Changes to a minibinder against a DUF2344 domain-containing protein

The starting design is an 80-residue minibinder that rests its first and third helices and a long loop against a DUF2344 domain-containing protein from Bacillota.

Target sequence, possibly one domain of the protein: MGQVFAVSNYIIKYSKGDSVKYISHLDFVRTFHRAARRGGLLMEYSGGFNPHPVMTIAMPLSVGVTSETEYMKIGFLEDYTEEEIKSRLNAAFPEGLFVIAVKKLTEKEKMFSKINKVVYKTEIECNDSRLFDSDAFLSNKQLLVMKKTKSGEKEADIRPYIYEFEAKKSEKNKIEVKMCLAAGNDYNLKVETVLAAMEKYSEGFEITFSMSHRVKILADDKEIL

Starting binder sequence: MKSPDEVVDLFLHNDEPIPKEEFKKFDKDDIAELFIALMSYLQFLGPDAEDFSGISISKKSIDELFEIYQKITSLILKNQ

Predicted starting complex, target first:
């Protein structure tokens, strides 16, 4: 048995599937905590009057979005092996949560601050996919959208922050888009903003529903794990 | 000098943000690590951190970033 008070830190890569995509952030923490307890993993908690799990999620994931590439940094009170953490969490997780990889941190690392790009796949339902032309959309010199700032609303050009954009029209009313967007310290471009630009720059085109899946998070142009 | 992780741990233990003099010792990557951790914690308390998701750390002065740090820590204390 390791030291009860020795804290070991890890990065966990995990997926969030359809069956858990609508749980709240608080319910996610409760679900994770329950799985760790069932797996015999002793989580580190903060001190003070209101202890909370010591967990850092690398990037927020909107409710309703699925992912194969979430990352968290987490502390445990014992020095578990990476395989112990992975297998014990996966045995206890409900359907829709799955640990893909675990890496033990042996030194301080600035990896989440290096995030600079995120890849999404978005399924779009629309009035008529023929009203959207991806080549015409990407050929605009600027893609101006209204962005709220603390001083009010202003136009922002998002075209430089769309690094990749591939659209496939699967049906008359459906488009699948794979896009690589800026994230991190310089600019953080949301999928919703890109969808709004698609409507703004495509006359008559209306998006009636969308569903997004996060495919990759890149730090210095590489996956964290 | 304390790392961003150490500063977060002390804040969560003591309920006190670090003073400006200590905050100014961080580079912007350290500040980004600090903000990611604090915003993740705030997210678990329930409130959405929408106003903080659009922060361009690289384009802000240290003084502006300290003001944001104070806002994030205050919101955490209000909601715990």
């Amino acid at each position: 048995m390791g030291q009860v008070f020795a804290v070991s830190n890890y990065i966990i890569k995990y997926s969030k599937g359809d069956s858990v995509k609508y749980i709240s952030h608080l319910d996610f923490v409760r679900t994770f905590h329950r799985a760790a307890r069932r797996g015999g993993l002793l989580m580190e908690y903060s001190g003070g009057f209101n202890p909370h799990p010591v967990m850092t999620i690398a990037m927020p994931l909107s409710v309703g979005v699925t992912s194969e590439t979430e990352y968290m940094k987490i502390g445990f009170l014992e020095d578990y092996t990476e395989e112990e953490i992975k297998s014990r969490l996966n045995a206890a997780f409900p359907e829709g949560l799955f640990v893909i990889a675990v890496k033990k941190l042996t030194e301080k690392e600035k990896m989440f601050s290096k995030i600079n790009k995120v890849v999404y796949k978005t399924e779009i339902e629309c009035n008529d996919s023929r009203l959207f032309d991806s080549d015409a959309f990407l050929s605009n010199k600027q893609l101006l959208v209204m962005k709220k700032t603390k001083s009010g609303e202003k136009e922002a050009d998002i075209r430089p922050y769309i690094y990749e954009f591939e659209a496939k029209k699967s049906e008359k009313n459906k488009i699948e888009v794979k896009m690589c967007l800026a994230a991190g310290n310089d600019y953080n471009l949301k999928v919703e903003t890109v969808l709004a630009a698609m409507e703004k720059y495509s006359e008559g085109f209306e998006i009636t529903f969308s569903m997004s899946h996060r495919v990759k998070i890149l730090a210095d142009d590489k996956e964290i794990l | 000098m304390k790392s961003p992780d150490e500063v977060v741990d002390l804040f969560l233990h003591n309920d006190e943000p670090i003073p400006k003099e200590e905050f100014k010792k961080f580079d912007k990557d350290d500040i980004a690590e600090l903000f990611i951790a604090l915003m993740s914690y705030l997210q678990f308390l329930g409130p959405d951190a929408e106003d903080f998701s659009g922060i361009s750390i690289s384009k802000k002065s240290i003084d502006e970033l300290f003001e944001i740090y104070q806002k994030i820590t205050s919101l955490i204390l209000k909601n715990q």

Binder helix 3 runs through the middle of the interface. At one end, its acidic side chains face target K110 and the short target helix from M111 to K114. Further along, it lies against the target strand from M55 to I57 and reaches target H25 and V29. Binder helix 1 sits beside the target loop around E44 and G47, while the binder loop after helix 3 follows target N185 to N188.

All structures here are computed, so every effect on binding is a prediction and not a measurement. Each round makes a change to the template, the best binder design so far, and is judged against it.

Round 1 makes the change L12→V in helix 1, and predicted affinity decreases. Leucine rests against target S46, and so does valine, but binder S53 loses a backbone hydrogen bond to target N188. Valine is shorter and less suited to a helix, which may outweigh the new contacts made by binder H13 and L45. The starting design remains the template.

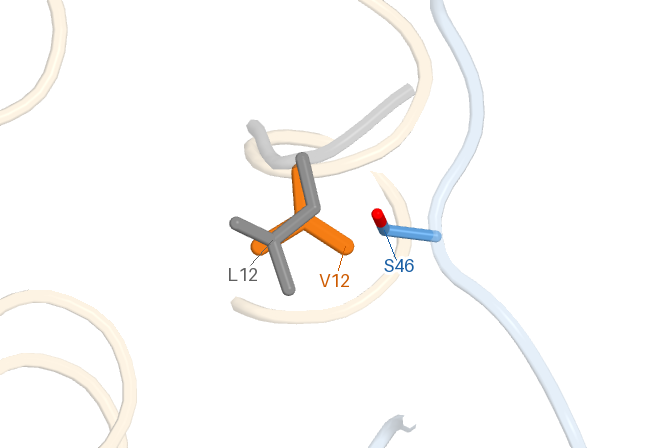
L12→V beside target S46, with the old side chain in gray, the new one in orange and the target in blue. Each close-up shows one of several predicted models, with close polar atoms joined by dashes; a bond that most other predictions lack is treated as absent in the text.

Round 2 tries S56→D in the loop after helix 3. The change is predicted to be severely damaging. Serine hydrogen-bonds to the backbone of target D186, whereas the aspartate variant cannot be placed reliably on the target. A negative charge so near target D186 plausibly replaces that bond with repulsion. S56 stays.

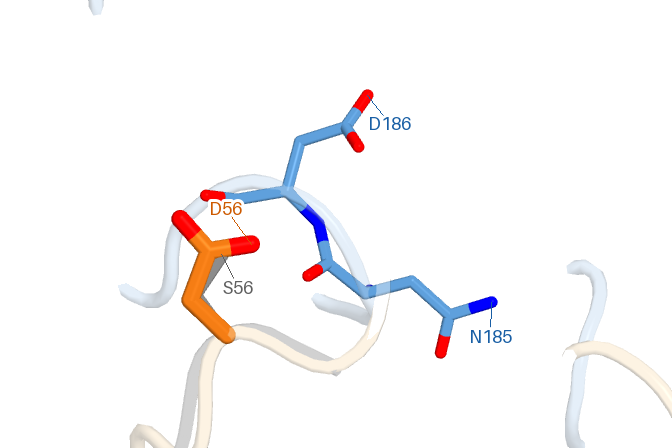
S56→D near target N185 and D186, with the variant laid onto the template's pose.

In round 3, K59→M in the same loop reduces predicted binding. Lysine only grazes target Y161, and methionine finds no lasting partner. The backbone hydrogen bond from binder S53 to target N188 also disappears. An indirect effect on the loop is possible, but the contacts at position 59 explain little, and lysine is kept.

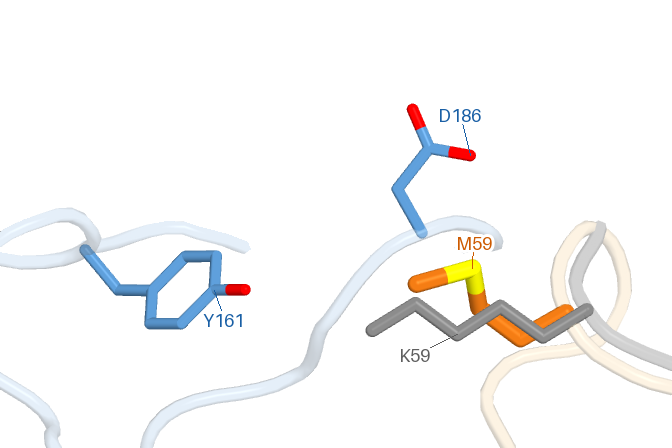
K59→M with target Y161 and D186.

Round 4 introduces D29→H near the start of helix 3, and predicted affinity decreases sharply. Aspartate forms a salt bridge with target K114. Histidine cannot supply that negative charge, which may be why the variant has no dependable binding arrangement. The change is dropped.

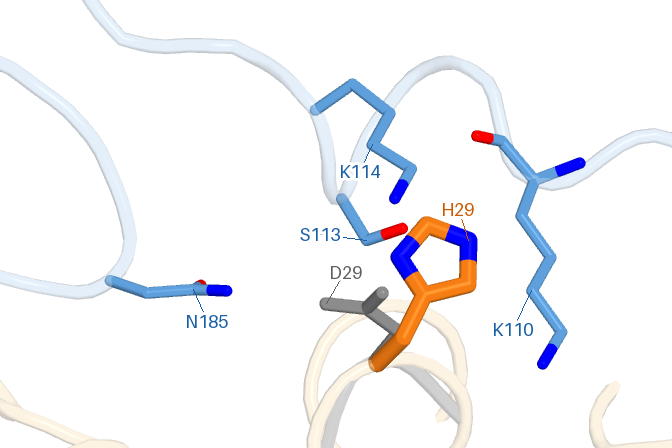
D29→H overlaid on the template's pose, with target K110, S113, K114 and N185.

Round 5 tests H13→M in helix 1, which is predicted to be tolerated. Histidine lies against target G47, and methionine covers both G47 and G48. Elsewhere, binder S58 gains a backbone hydrogen bond to target D186, while contacts with target K108 and N188 are lost. Gains and losses seem to cancel, and the template keeps H13.

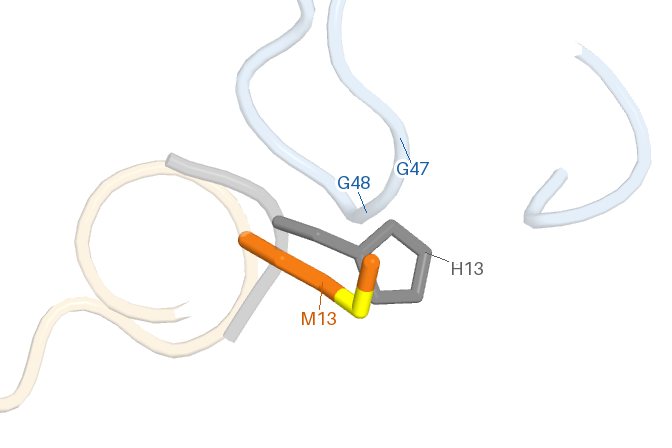
H13→M next to target G47 and G48.

Round 6 places D30→Y in helix 3, with a strongly negative predicted effect. Aspartate pairs with target K110, but with tyrosine the binder's position becomes uncertain. Both the lost charge and the bulk of the ring could contribute. D30 is retained.

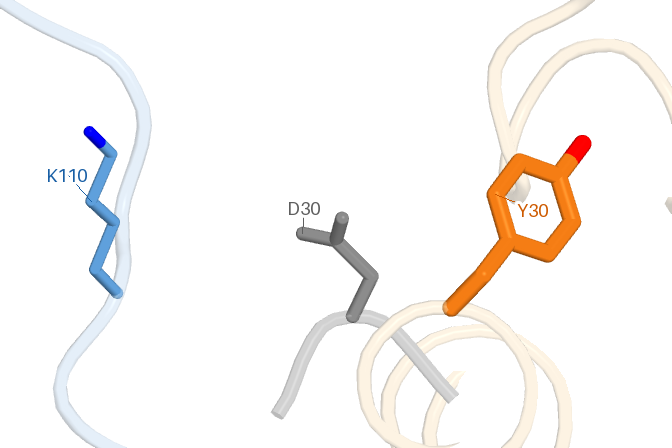
D30→Y with target K110.

In round 7, S40→F in the middle of helix 3 greatly reduces predicted binding. Serine fits against target T56 and hydrogen-bonds to the backbone of target I57. The variant settles into no convincing complex. Phenylalanine lacks the hydroxyl and is probably too large for a place where helix and strand come so close. Serine stays.

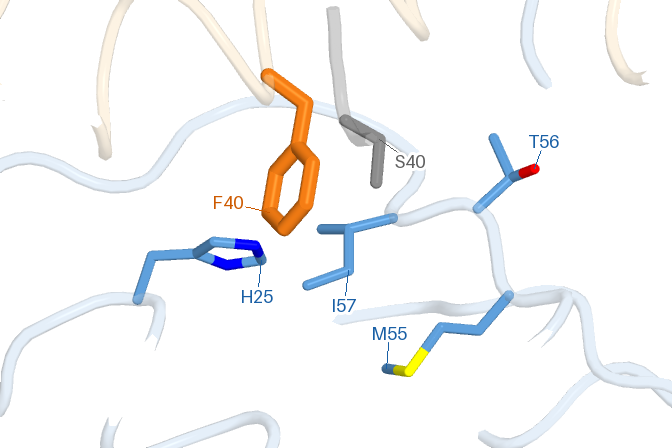
S40→F among target H25, M55, T56 and I57.

Round 8 makes E33→H in helix 3, and predicted affinity decreases steeply. Glutamate hydrogen-bonds to the backbone of target M111, F112 and S113, and to the S113 side chain. This suggests that it caps the start of the short target helix, where exposed amide groups suit a carboxylate. Histidine merely brushes target E109 and S113, and the salt bridge from binder D30 to target K110 is lost too. E33 remains.

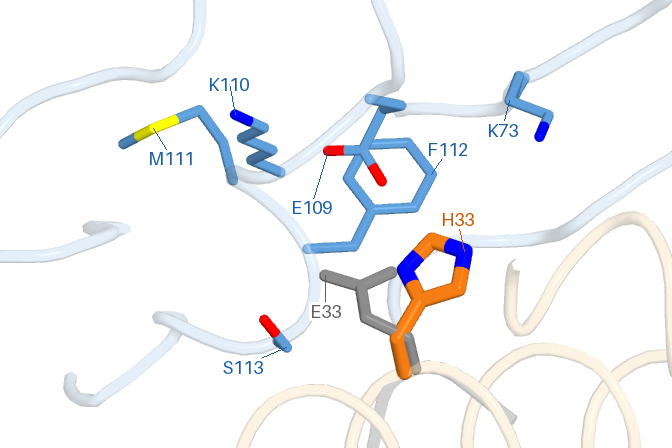
E33→H with target K73 and the stretch from E109 to S113.

Round 9 tries Q43→M toward the far end of helix 3, and predicted affinity increases. Glutamine touches and hydrogen-bonds to target H25. Methionine gives up the bond but stays against H25 and also reaches target P60, so a flexible nonpolar chain appears to suit these ring surfaces. New hydrogen bonds from binder S3 to target K108 and from binder H13 to the target G48 backbone may also help. This variant becomes the template.

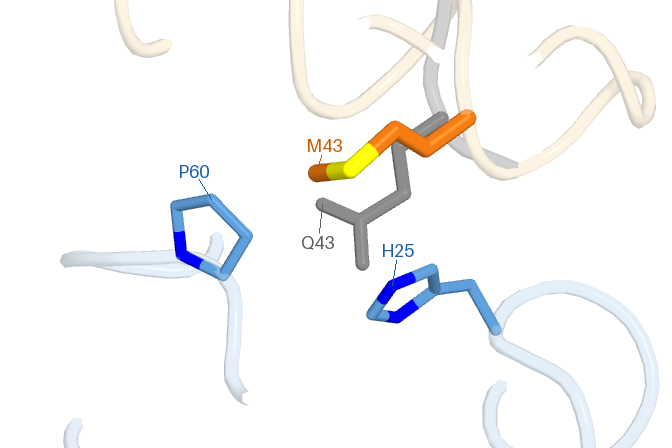
Q43→M with target H25 and P60.

Round 10 returns to the start of helix 3 with D29→Y, which is predicted to be highly damaging. The salt bridge to target K114 is removed, and no trustworthy placement of the binder emerges. Histidine and tyrosine both remove the charge and add a ring, so either feature could be responsible. The template keeps D29.

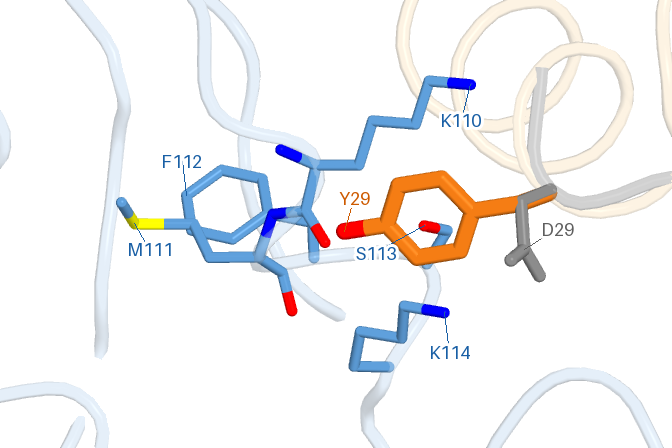
D29→Y superimposed on the template's pose, beside target K110 to K114.

With L12→M in helix 1, round 11 leaves predicted binding essentially unchanged. Leucine's contact with target S46 gives way to light touches along target S46, G47 and G48. Binder H13 loses its bond to the target G48 backbone, while binder S58 and K59 gain bonds to target N185 and Y161, respectively, perhaps in compensation. The change is not carried forward.

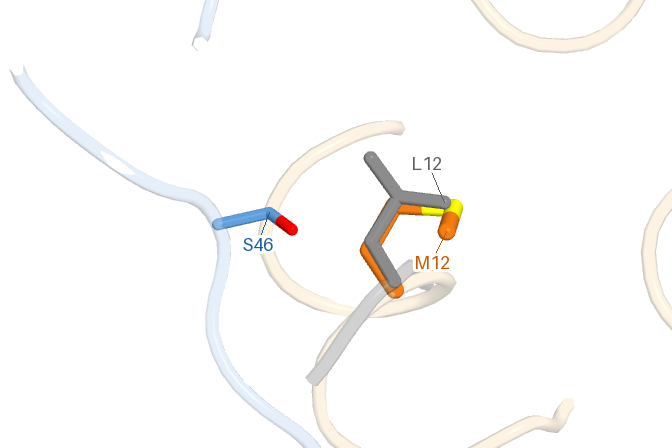
L12→M beside target S46.

Round 12 tests F44→M in helix 3, and the predicted effect is negative. Phenylalanine sits in a hydrophobic patch formed by target V29, M55 and I57. Methionine misses target I57, suggesting that the broad ring fills this patch better than a slim chain. The salt bridge from binder D27 to target K110 also goes. F44 stays.

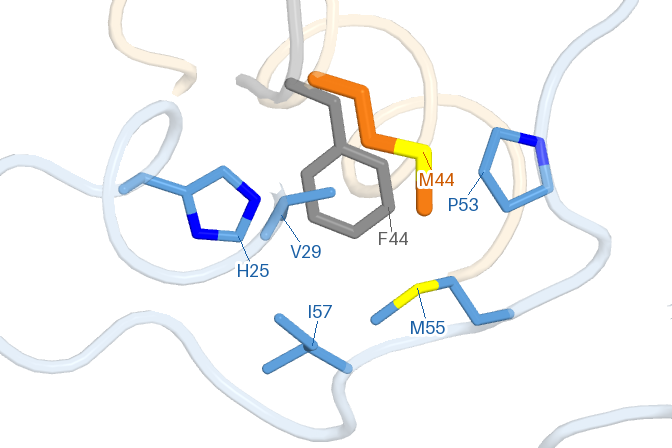
F44→M among target H25, V29, P53, M55 and I57.

In round 13, I36→L in helix 3 decreases predicted affinity. Isoleucine contacts target F112, and leucine keeps that contact while adding target T56. However, binder D27 and D30 both lose their salt bridges to target K110, even as binder E33 gains one to target K108. The different branching may shift how the acidic end of the helix sits. Isoleucine is kept.

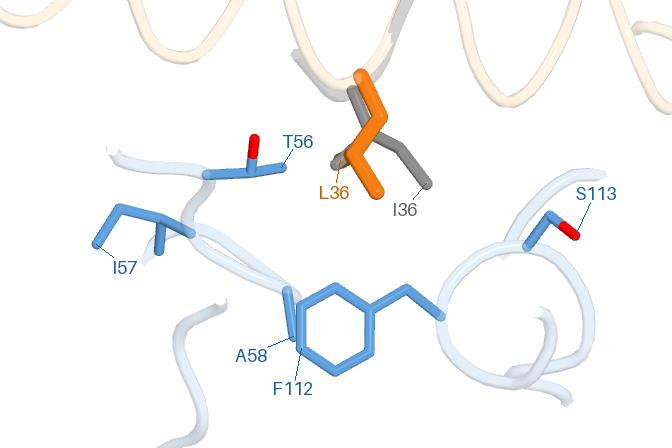
I36→L with target T56, I57, A58, F112 and S113.

Round 14 puts K59→Y in the loop after helix 3, and predicted binding is reduced. Tyrosine leans on target D186, replacing lysine's faint contact with target Y161, while binder E33 loses its bond to the target M111 backbone. Since methionine also fares worse here, a positive charge near target D186 may be useful, although no salt bridge is seen. K59 remains.

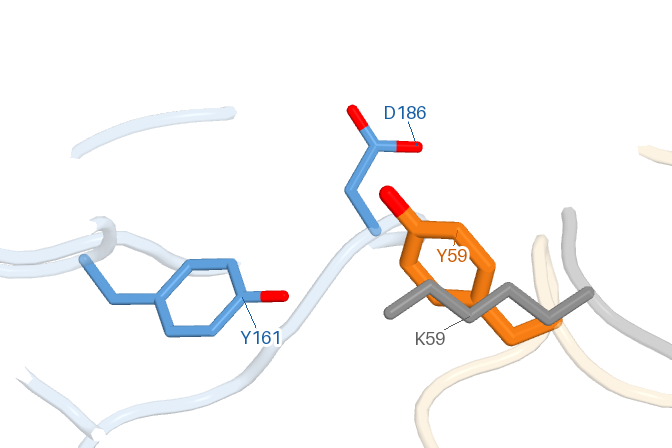
K59→Y near target Y161 and D186.

Round 15 introduces D9→R in helix 1, a change predicted to be advantageous. Aspartate sits close to the like charge of target E44. Arginine instead lies along E44, forms a salt bridge with it and hydrogen-bonds to target N9. Turning repulsion into attraction is the likely benefit, though contacts at binder L12 and H13 also rearrange. The template now carries R9 along with M43.

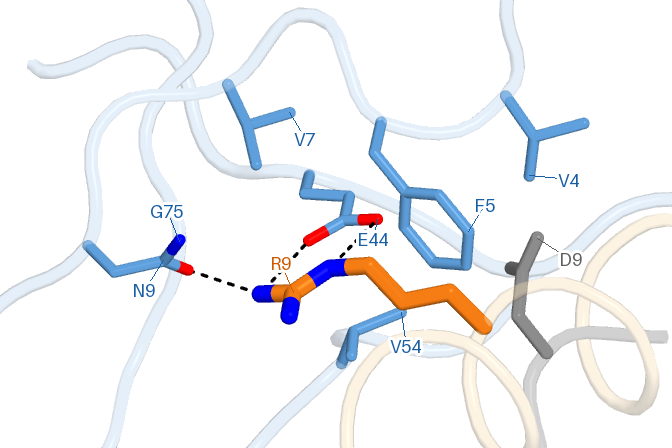
D9→R with target N9, E44 and nearby residues including V7 and V54.

Round 16 makes P47→G in the loop just beyond helix 3, and predicted binding is improved. Neither residue keeps up any contact with the target, so direct interactions do not explain the result. Elsewhere, binder L12 trades target G47 and V54 for H52, and binder H13 returns from target E44 to G47 and G48. Glycine's backbone freedom may let the binder settle more comfortably. G47 joins the template.

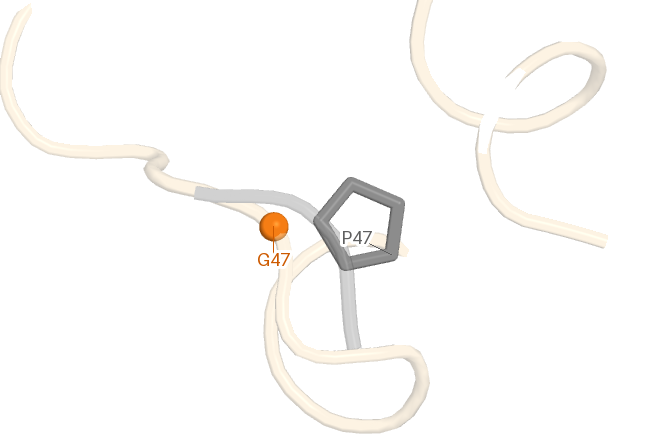
P47→G, with no target residue close enough to be drawn.

Round 17 tries I57→R further along that loop, and predicted affinity decreases. Isoleucine rests on target N185 while its backbone hydrogen-bonds to target D186. Arginine instead bonds to N185 through both backbone and side chain, and binder S53 loses its bond to target N188. Helix 1 sheds contacts as well. A nonpolar side chain may seat the loop better, and the binder keeps I57.

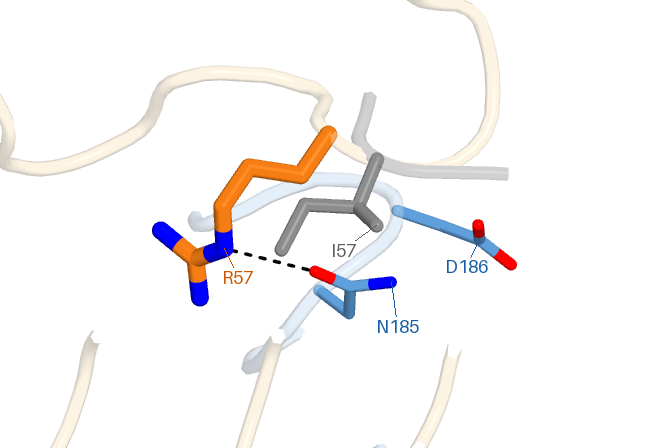
I57→R beside target N185 and D186.

In round 18, S3→T near the binder's N-terminus leaves predicted affinity about the same. Serine touches target K108, whereas threonine makes no persistent contact, and binder H13 loses its bond to the target G48 backbone. These interactions seem to matter little. The template keeps S3.

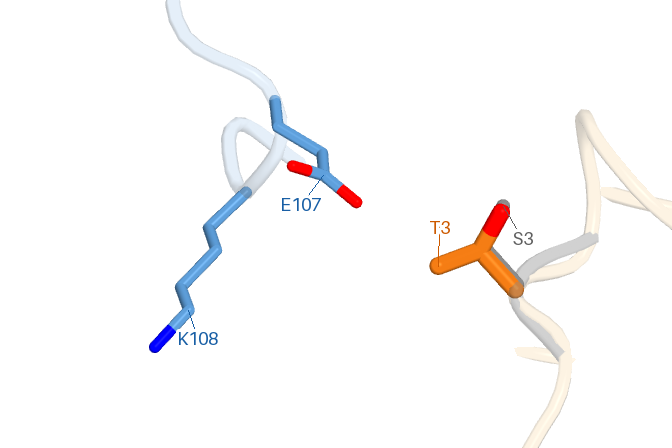
S3→T with target E107 and K108.

The best design overall is the template from round 16, carrying D9→R, Q43→M and P47→G. Its predicted binding is far better than that of the starting design, and its interface is modelled with confidence.

Final binder sequence: MKSPDEVVRLFLHNDEPIPKEEFKKFDKDDIAELFIALMSYLMFLGGDAEDFSGISISKKSIDELFEIYQKITSLILKNQ

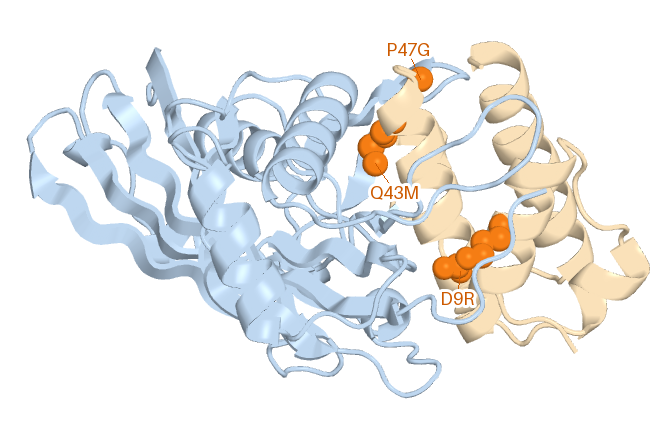
The whole final complex, with the target in pale blue, the binder in pale orange and the side chains that differ from the start as orange spheres.

Against this target, the predictions favor a binder helix with an acidic end, a close-fitting middle and a hydrophobic end. At the acidic end, binder D29 pairs with target K114, binder D27 and D30 pair with target K110, and binder E33 bonds to the backbone of target M111 to S113. In the middle, small, polar S40 suits the target strand, and isoleucine is preferred to leucine at binder position 36. At the hydrophobic end, binder M43 spans target H25 and P60, and the ring of binder F44 covers target V29, M55 and I57.

On the flanks, the predictions favor a positive side chain at binder position 9, facing target E44, and glycine over proline at binder position 47. The binder loop along target N185 and D186 does best with S56, I57 and K59 left in place. Binder positions 3 and 13 tolerate the replacements tried, and position 12 accepts methionine but fares worse with valine. The changes most worth avoiding, with the largest predicted losses, are rings in place of the acids at binder positions 29, 30 and 33, bulk at position 40, and a negative charge at position 56 beside target D186.